Client: My target is a putative zinc ribbon domain-containing protein from Flavobacterium: MENKILCQSCGMPLDTEAVKGTEKNGLKNNEYCKYCYENGAFKDSNMNLDEMRNNVKNQMKKLELHENAIQKAVNILPMLKRWKS

The starting nanobody is: QVQLVESGGGLVQPGGSLRLSCAASGFTISNYLMIWVRQAPGKGPEWIAYILDDEIVYRDDSTKGRFTISRDNAKNTLYLQMTSLKPEDTALYYCARLSFGFRIKMYRGPGTQVTVSS

The two are predicted to dock like this:
Amino acid sequence: MENKILCQSCGMPLDTEAVKGTEKNGLKNNEYCKYCYENGAFKDSNMNLDEMRNNVKNQMKKLELHENAIQKAVNILPMLKRWKS
Amino acid sequence: QVQLVESGGGLVQPGGSLRLSCAASGFTISNYLMIWVRQAPGKGPEWIAYILDDEIVYRDDSTKGRFTISRDNAKNTLYLQMTSLKPEDTALYYCARLSFGFRIKMYRGPGTQVTVSS
Repeated sequence: MENKILCQSCGMPLDTEAVKGTEKNGLKNNEYCKYCYENGAFKDSNMNLDEMRNNVKNQMKKLELHENAIQKAVNILPMLKRWKS
Repeated sequence: QVQLVESGGGLVQPGGSLRLSCAASGFTISNYLMIWVRQAPGKGPEWIAYILDDEIVYRDDSTKGRFTISRDNAKNTLYLQMTSLKPEDTALYYCARLSFGFRIKMYRGPGTQVTVSS
């Protein structure tokens, strides 16, 4: 039962308006966060899935989280809309 | 605003039990990796257990037969059930929330003291 809304680029929860990205007309976007998507476009349009995986992995390693949690977070990414094609 | 408030600590004799609570506000705990951590004087933080999507994704070996992490999504509350407590379990216990994503940030509460002594 998945009621949570995740950024379809990076997996960040979109549970406040402040974290949501924007369309070109300034309206909030319900699929992507502000760190990935702004003004109707991806902020890093050349990023690939492996680079996003490494970003998430490196941040979690800096927090010294156990590998099980890191793998769970990284394994969500290929299922997100941005990377599925 | 994000807030985590722990409760349920106190003084307990060896062999006793306690149930710690972590009440969350400003976010929905089911959307995040939730963590129990303890810190004893003179020691670094010790990760006890992580829970995500109602699945326990990590348990520390030294406590996994005695401590159980759980959550109640309707009450937006994280729990740590502790049994067979030992003097070495004496510590400040706190909960933390971690988002996944492009910008990862950890929020933690002030903690609740657990003291195991005769």

Where do they meet?

Consultant: The site combines helical target residues, including Gln59, Met60, Ala69 and Lys72, with loops around Cys10, Tyr35 and His66. The binder's CDR3 lays Phe100, Phe102 and Ile104 against largely nonpolar surfaces. CDR2 covers the target between Leu65 and Lys72, while CDR1 sits by its Pro13. Numbering is sequential along each chain, with no antibody scheme. All structures and outcomes here are predictions, with no affinity measurements behind them.

Client: What does the binder swap Ser30→Arg do in CDR1?

Consultant: It is predicted to be neutral. Serine only grazes the target's Lys4, whereas the longer arginine rests against its Glu2. The charges are complementary, but no salt bridge appears, and the contact seems to add little. The starting design remains the parent, the best design so far and the basis for each new candidate.

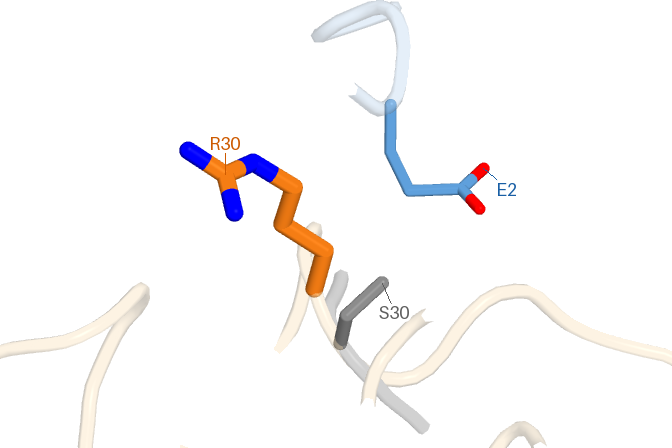
Ser30→Arg beside Glu2, with the old side chain gray, the new one orange and the target residue blue. These views use one predicted model apiece and draw its polar contacts as dashes; a bond that most other predictions lack is treated as absent in the text.

Client: How about Gly101→Leu in CDR3?

Consultant: Predicted affinity decreases sharply. The glycine backbone hydrogen-bonds to the target's Gln59, and with leucine the binder has no reliable placement. A branched side chain may simply not fit where the loop approaches the target.

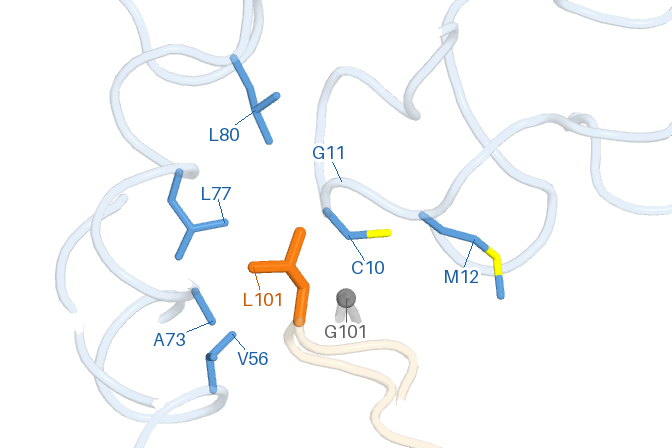
Gly101→Leu with target residues including Cys10, Met12, Val56 and Ala73.

Client: And Phe100→Met + Gly101→Ala?

Consultant: This pair is predicted to be strongly deleterious. In the parent, Phe100 lies against the target's Met60, Ala73 and Ile76. Methionine stays hydrophobic and alanine adds just a methyl group, yet the candidate's pose is uncertain. The effects of the two swaps cannot be separated here.

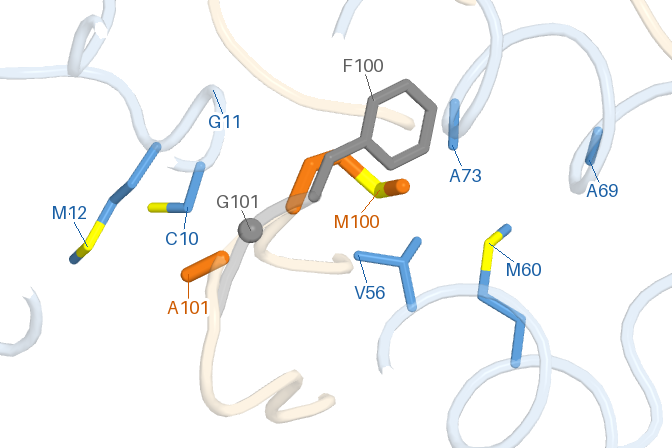
Phe100→Met + Gly101→Ala near the target's Cys10, Met12, Met60 and Ala73.

Client: What happens with Gly101→Lys?

Consultant: It is expected to reduce affinity greatly. Without a dependable pose, I cannot say whether the backbone bond to the target's Gln59 survives. Flexible, charged lysine fares as poorly as leucine, which suggests a problem of space or backbone shape more than polarity.

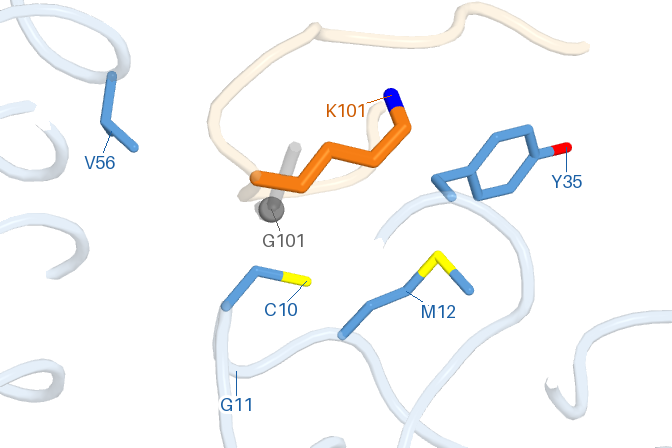
Gly101→Lys with the target's Cys10, Met12, Tyr35 and Val56.

Client: How does Leu52→Asn + Gly101→Ala compare?

Consultant: That combination is predicted to diminish binding severely. Leu52 in CDR2 leans on the target's Lys72, whose long hydrocarbon stem can suit a nonpolar neighbor. Polar asparagine might give that up, but the glycine is replaced too, and the new contacts are unresolved.

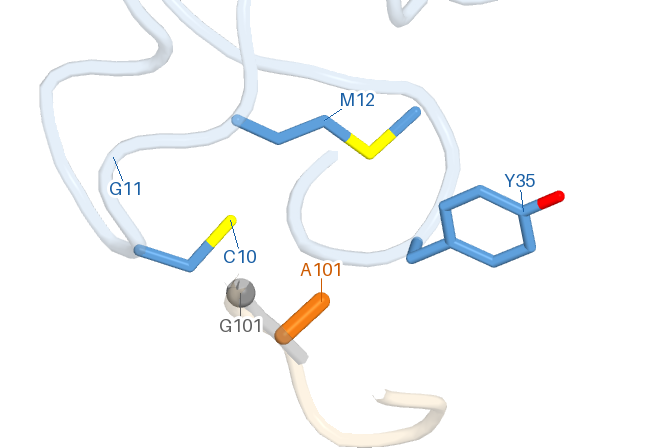
The Gly101→Ala swap near the target's Cys10, Gly11, Met12 and Tyr35.

Client: What about Asn31→Thr + Gly101→Met?

Consultant: Predicted affinity decreases steeply. Asn31 in CDR1 touches the target's Lys4 and Pro13, and threonine introduces branching next to the backbone there. Methionine puts a long chain at binder position 101. No convincing complex emerges, and either swap could contribute.

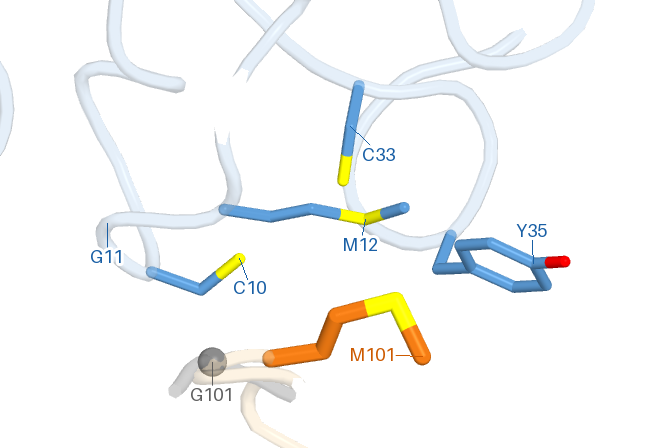
The Gly101→Met swap with the target's Cys10, Met12, Cys33 and Tyr35.

Client: And Ser99→Asp + Gly101→Ala, both in CDR3?

Consultant: They are predicted to be deleterious, though less so than the preceding glycine replacements. Ser99 only brushes the target's Pro13, and aspartate adds a negative charge there. The candidate cannot be placed with confidence, so contacts do not explain the smaller loss.

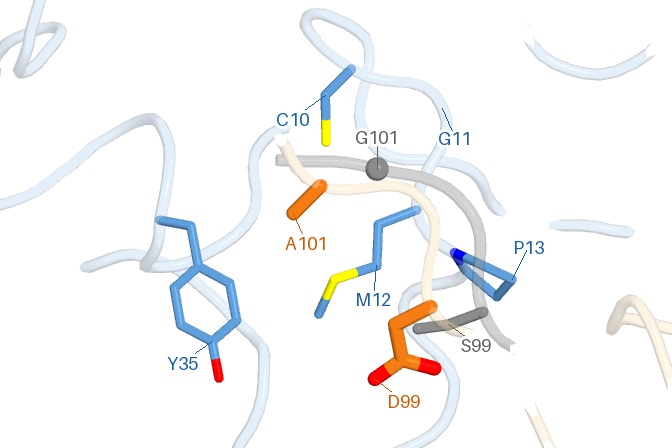
Ser99→Asp + Gly101→Ala beside the target's Cys10, Met12, Pro13 and Tyr35.

Client: What does Gly101→Val do by itself?

Consultant: It is expected to reduce affinity by a wide margin, and it leaves the pose unsettled. Valine restricts the backbone, whereas glycine permits turns that other residues adopt poorly. That freedom may help the parent's loop reach the target's Gln59.

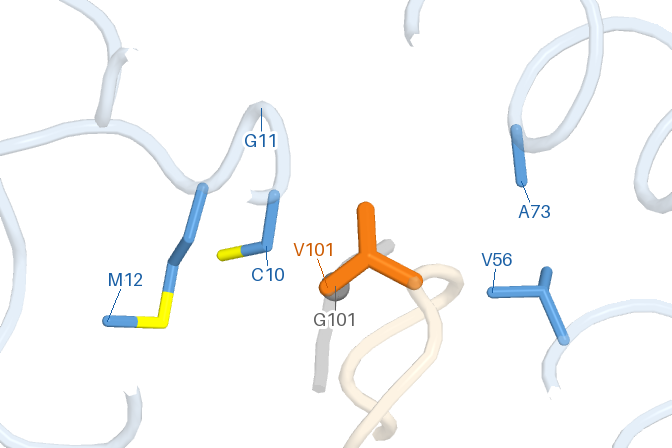
Gly101→Val among the target's Cys10, Gly11, Met12, Val56 and Ala73.

Client: How does Tyr50→Asn fare in CDR2?

Consultant: This swap is predicted to diminish binding. Tyrosine spans the target's Leu65, His66 and Ala69 and hydrogen-bonds to the His66 backbone. Asparagine can form hydrogen bonds too, but probably lacks the reach and broad surface needed here. Its own contacts are uncertain.

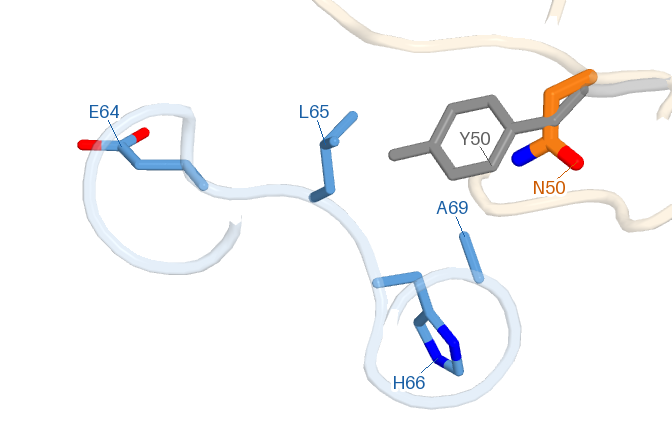
Tyr50→Asn laid onto the parent's pose, with the target's Glu64, Leu65, His66 and Ala69.

Client: And Arg103→Trp in CDR3?

Consultant: Predicted affinity decreases. Arginine lies against the target's Tyr35, and its flexible stem and flat, charged tip are well suited to an aromatic partner. Rigid tryptophan may be harder to accommodate, although there is no trustworthy pose to confirm that.

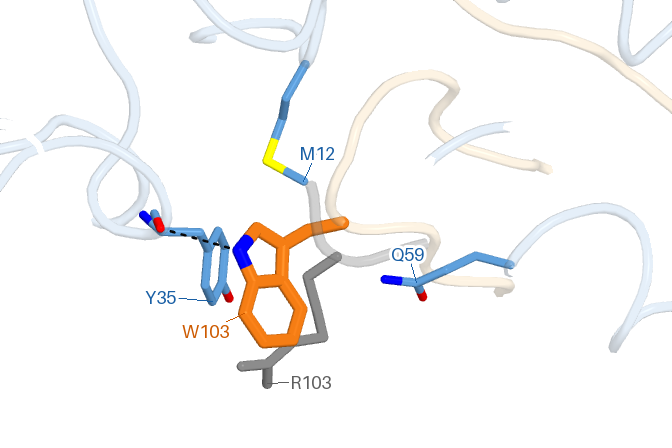
Arg103→Trp with the target's Met12, Tyr35 and Gln59.

Client: What about Phe100→Leu?

Consultant: It is predicted to boost binding greatly. Leucine keeps the contacts with the target's Met60 and Ala73 while giving up Ile76. Losing a contact does not itself explain the gain, but a smaller hydrophobic side chain may let CDR3 settle more comfortably against the helices. This candidate becomes the parent.

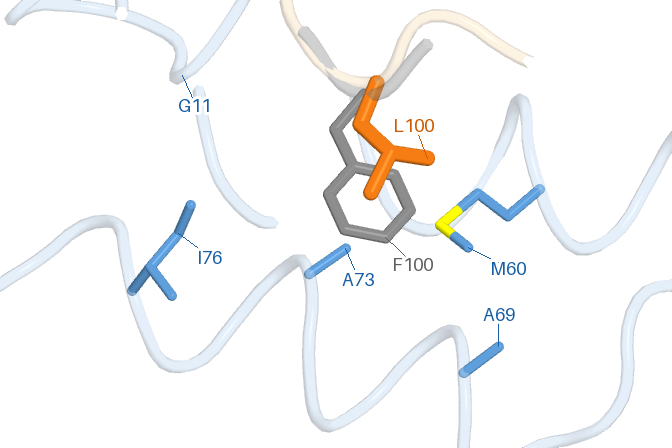
Phe100→Leu near the target's Met60, Ala69, Ala73 and Ile76.

Client: On that parent, what does Ile104→Leu do?

Consultant: The swap is predicted to be deleterious. Both versions of this CDR3 residue nestle against the target's Gln59 and Met60 and make a backbone hydrogen bond to Gln59. The contacts therefore leave the loss unexplained, though the position of the branch might matter. Ile104 stays.

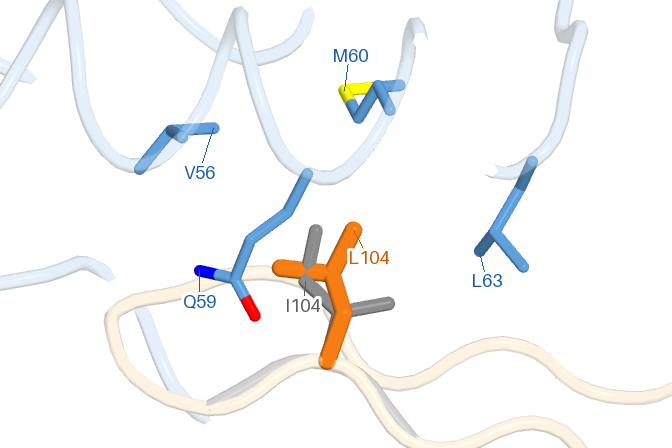
Ile104→Leu with the target's Val56, Gln59, Met60 and Leu63.

Client: How about Leu52→Tyr + Val57→Asn in CDR2?

Consultant: Together they are expected to enhance affinity. Tyr52 keeps leucine's contact with the target's Lys72 and extends to Ala69. Val57 touches those same residues in the parent, but Asn57 instead meets the target's His66 and hydrogen-bonds to it. The ring seems to cover the helix while the amide finds a polar partner.

Elsewhere, the binder gains hydrogen bonds from framework Trp47 to the target's Leu63 backbone and from Glu55 to the target's Asn68, plus a salt bridge from Arg59 to the target's Glu64. The binder's Asn31, Tyr32 and Tyr58 lose their packing against Pro13, Asp15 and His66, respectively. Neither swap can take the credit alone, and both join Leu100 in the new parent.

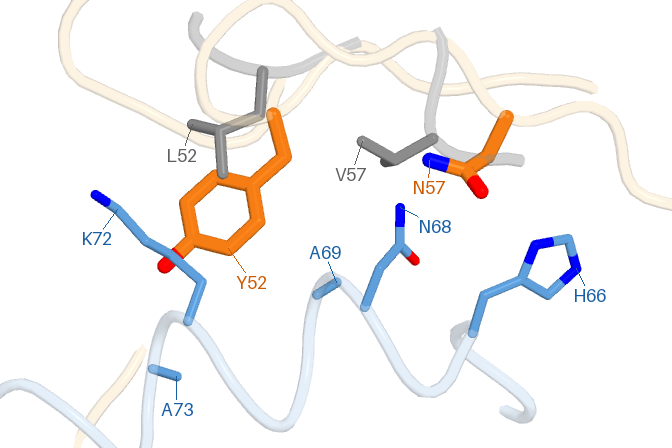
Leu52→Tyr + Val57→Asn, with the old binder laid onto the new pose, beside the target's His66, Asn68, Ala69 and Lys72.

Client: What follows from Leu100→Phe + Gly101→Ala?

Consultant: Predicted affinity decreases markedly. In this parent, Leu100 contacts the target's Met60, and phenylalanine reaches Leu65 as well. Gly101 skims the target's Cys10, Met12 and Val56, while alanine presses against Cys10 and Met12. The binder's Lys105 also gains contact with Met12. The extra contact may reflect crowding, although undoing the leucine swap could account for much of the loss.

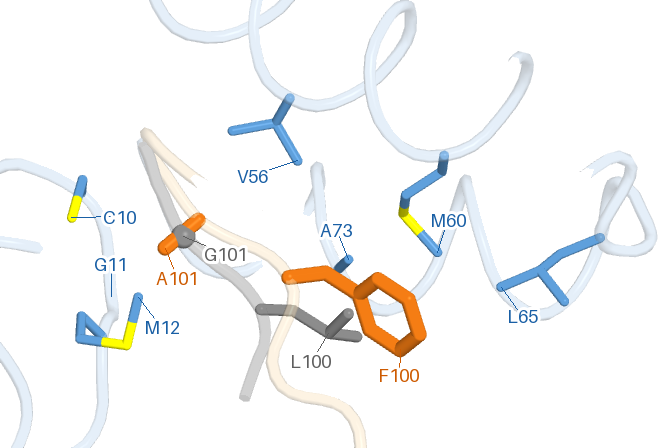
Leu100→Phe + Gly101→Ala with the target's Cys10, Met12, Met60 and Leu65.

Client: And Leu98→Ile + Phe102→Met in CDR3?

Consultant: This pair is predicted to diminish binding substantially. Leu98 lightly touches the target's Leu63 and Leu65, while isoleucine makes no consistent contact. Phe102 sits among the target's Cys10, Tyr35, Cys36, Met47, Met52 and Asn55. Methionine retains that packing except at Asn55, keeps the backbone hydrogen bond to Asn55 and adds one to Gln59. A flat ring may fill this pocket better than a flexible chain, but Ile98 could also disturb the loop.

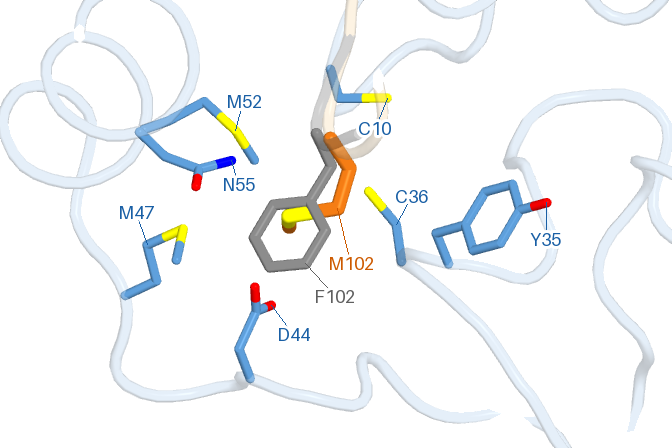
The Phe102→Met swap among the target's Cys10, Tyr35, Cys36, Met47, Met52 and Asn55.

Client: What about Tyr52→Phe + Phe102→Pro?

Consultant: It is predicted to be highly deleterious. Binder position 52 loses its hydroxyl but keeps the ring that faces the target's Ala69 and Lys72 in the parent. Proline removes the aromatic group at 102 and constrains a backbone that hydrogen-bonds to the target's Asn55. That looks the more disruptive change, but it is not isolated, and no clear pose emerges. The parent is kept.

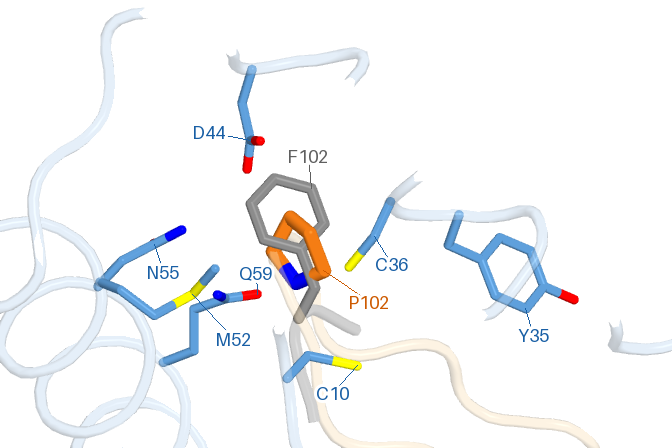
The Phe102→Pro swap with the target's Cys10, Tyr35, Cys36, Met52 and Asn55.

Client: Which design comes out best overall?

Consultant: The one carrying Leu52→Tyr + Val57→Asn + Phe100→Leu. Its predicted binding is far better than the starting design's, and its interface is modelled with confidence.

Its sequence is: QVQLVESGGGLVQPGGSLRLSCAASGFTISNYLMIWVRQAPGKGPEWIAYIYDDEINYRDDSTKGRFTISRDNAKNTLYLQMTSLKPEDTALYYCARLSLGFRIKMYRGPGTQVTVSS

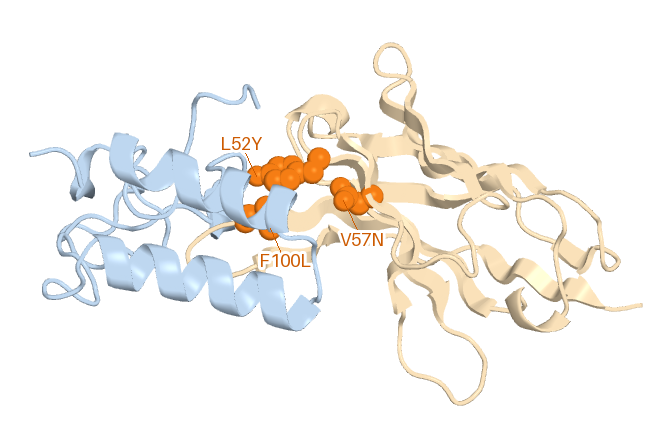
The whole final complex, with the target pale blue, the binder pale orange and side chains that differ from the start as orange spheres.

Client: So what does this target want from a binder?

Consultant: The predictions favor a closely fitted, largely hydrophobic CDR3. That means leucine over phenylalanine at 100 against the target's Met60, glycine at 101, arginine over tryptophan at 103 beside its Tyr35, and isoleucine over leucine at 104 against its Gln59, Met60 and Leu63. They also support keeping Phe102 in the pocket around the target's Tyr35 and Met52, though that evidence comes from paired swaps.

In CDR2, they favor Tyr50 for both packing and hydrogen bonding, and Tyr52 together with Asn57 to cover the target's Ala69, Lys72 and His66. Modelled salt bridges complete the interface, linking the binder's Asp53, Arg59 and Arg97 to the target's Lys72, Glu64 and Asp15, although their individual value is untested.

Above all, the predictions argue against replacing Gly101: leucine, lysine and valine each fare badly alone, and every pair containing alanine or methionine there also loses ground. They also discourage shortening Tyr50 to asparagine, or assuming that similar hydrophobic residues are interchangeable. At this site, shape appears to matter more than added contact.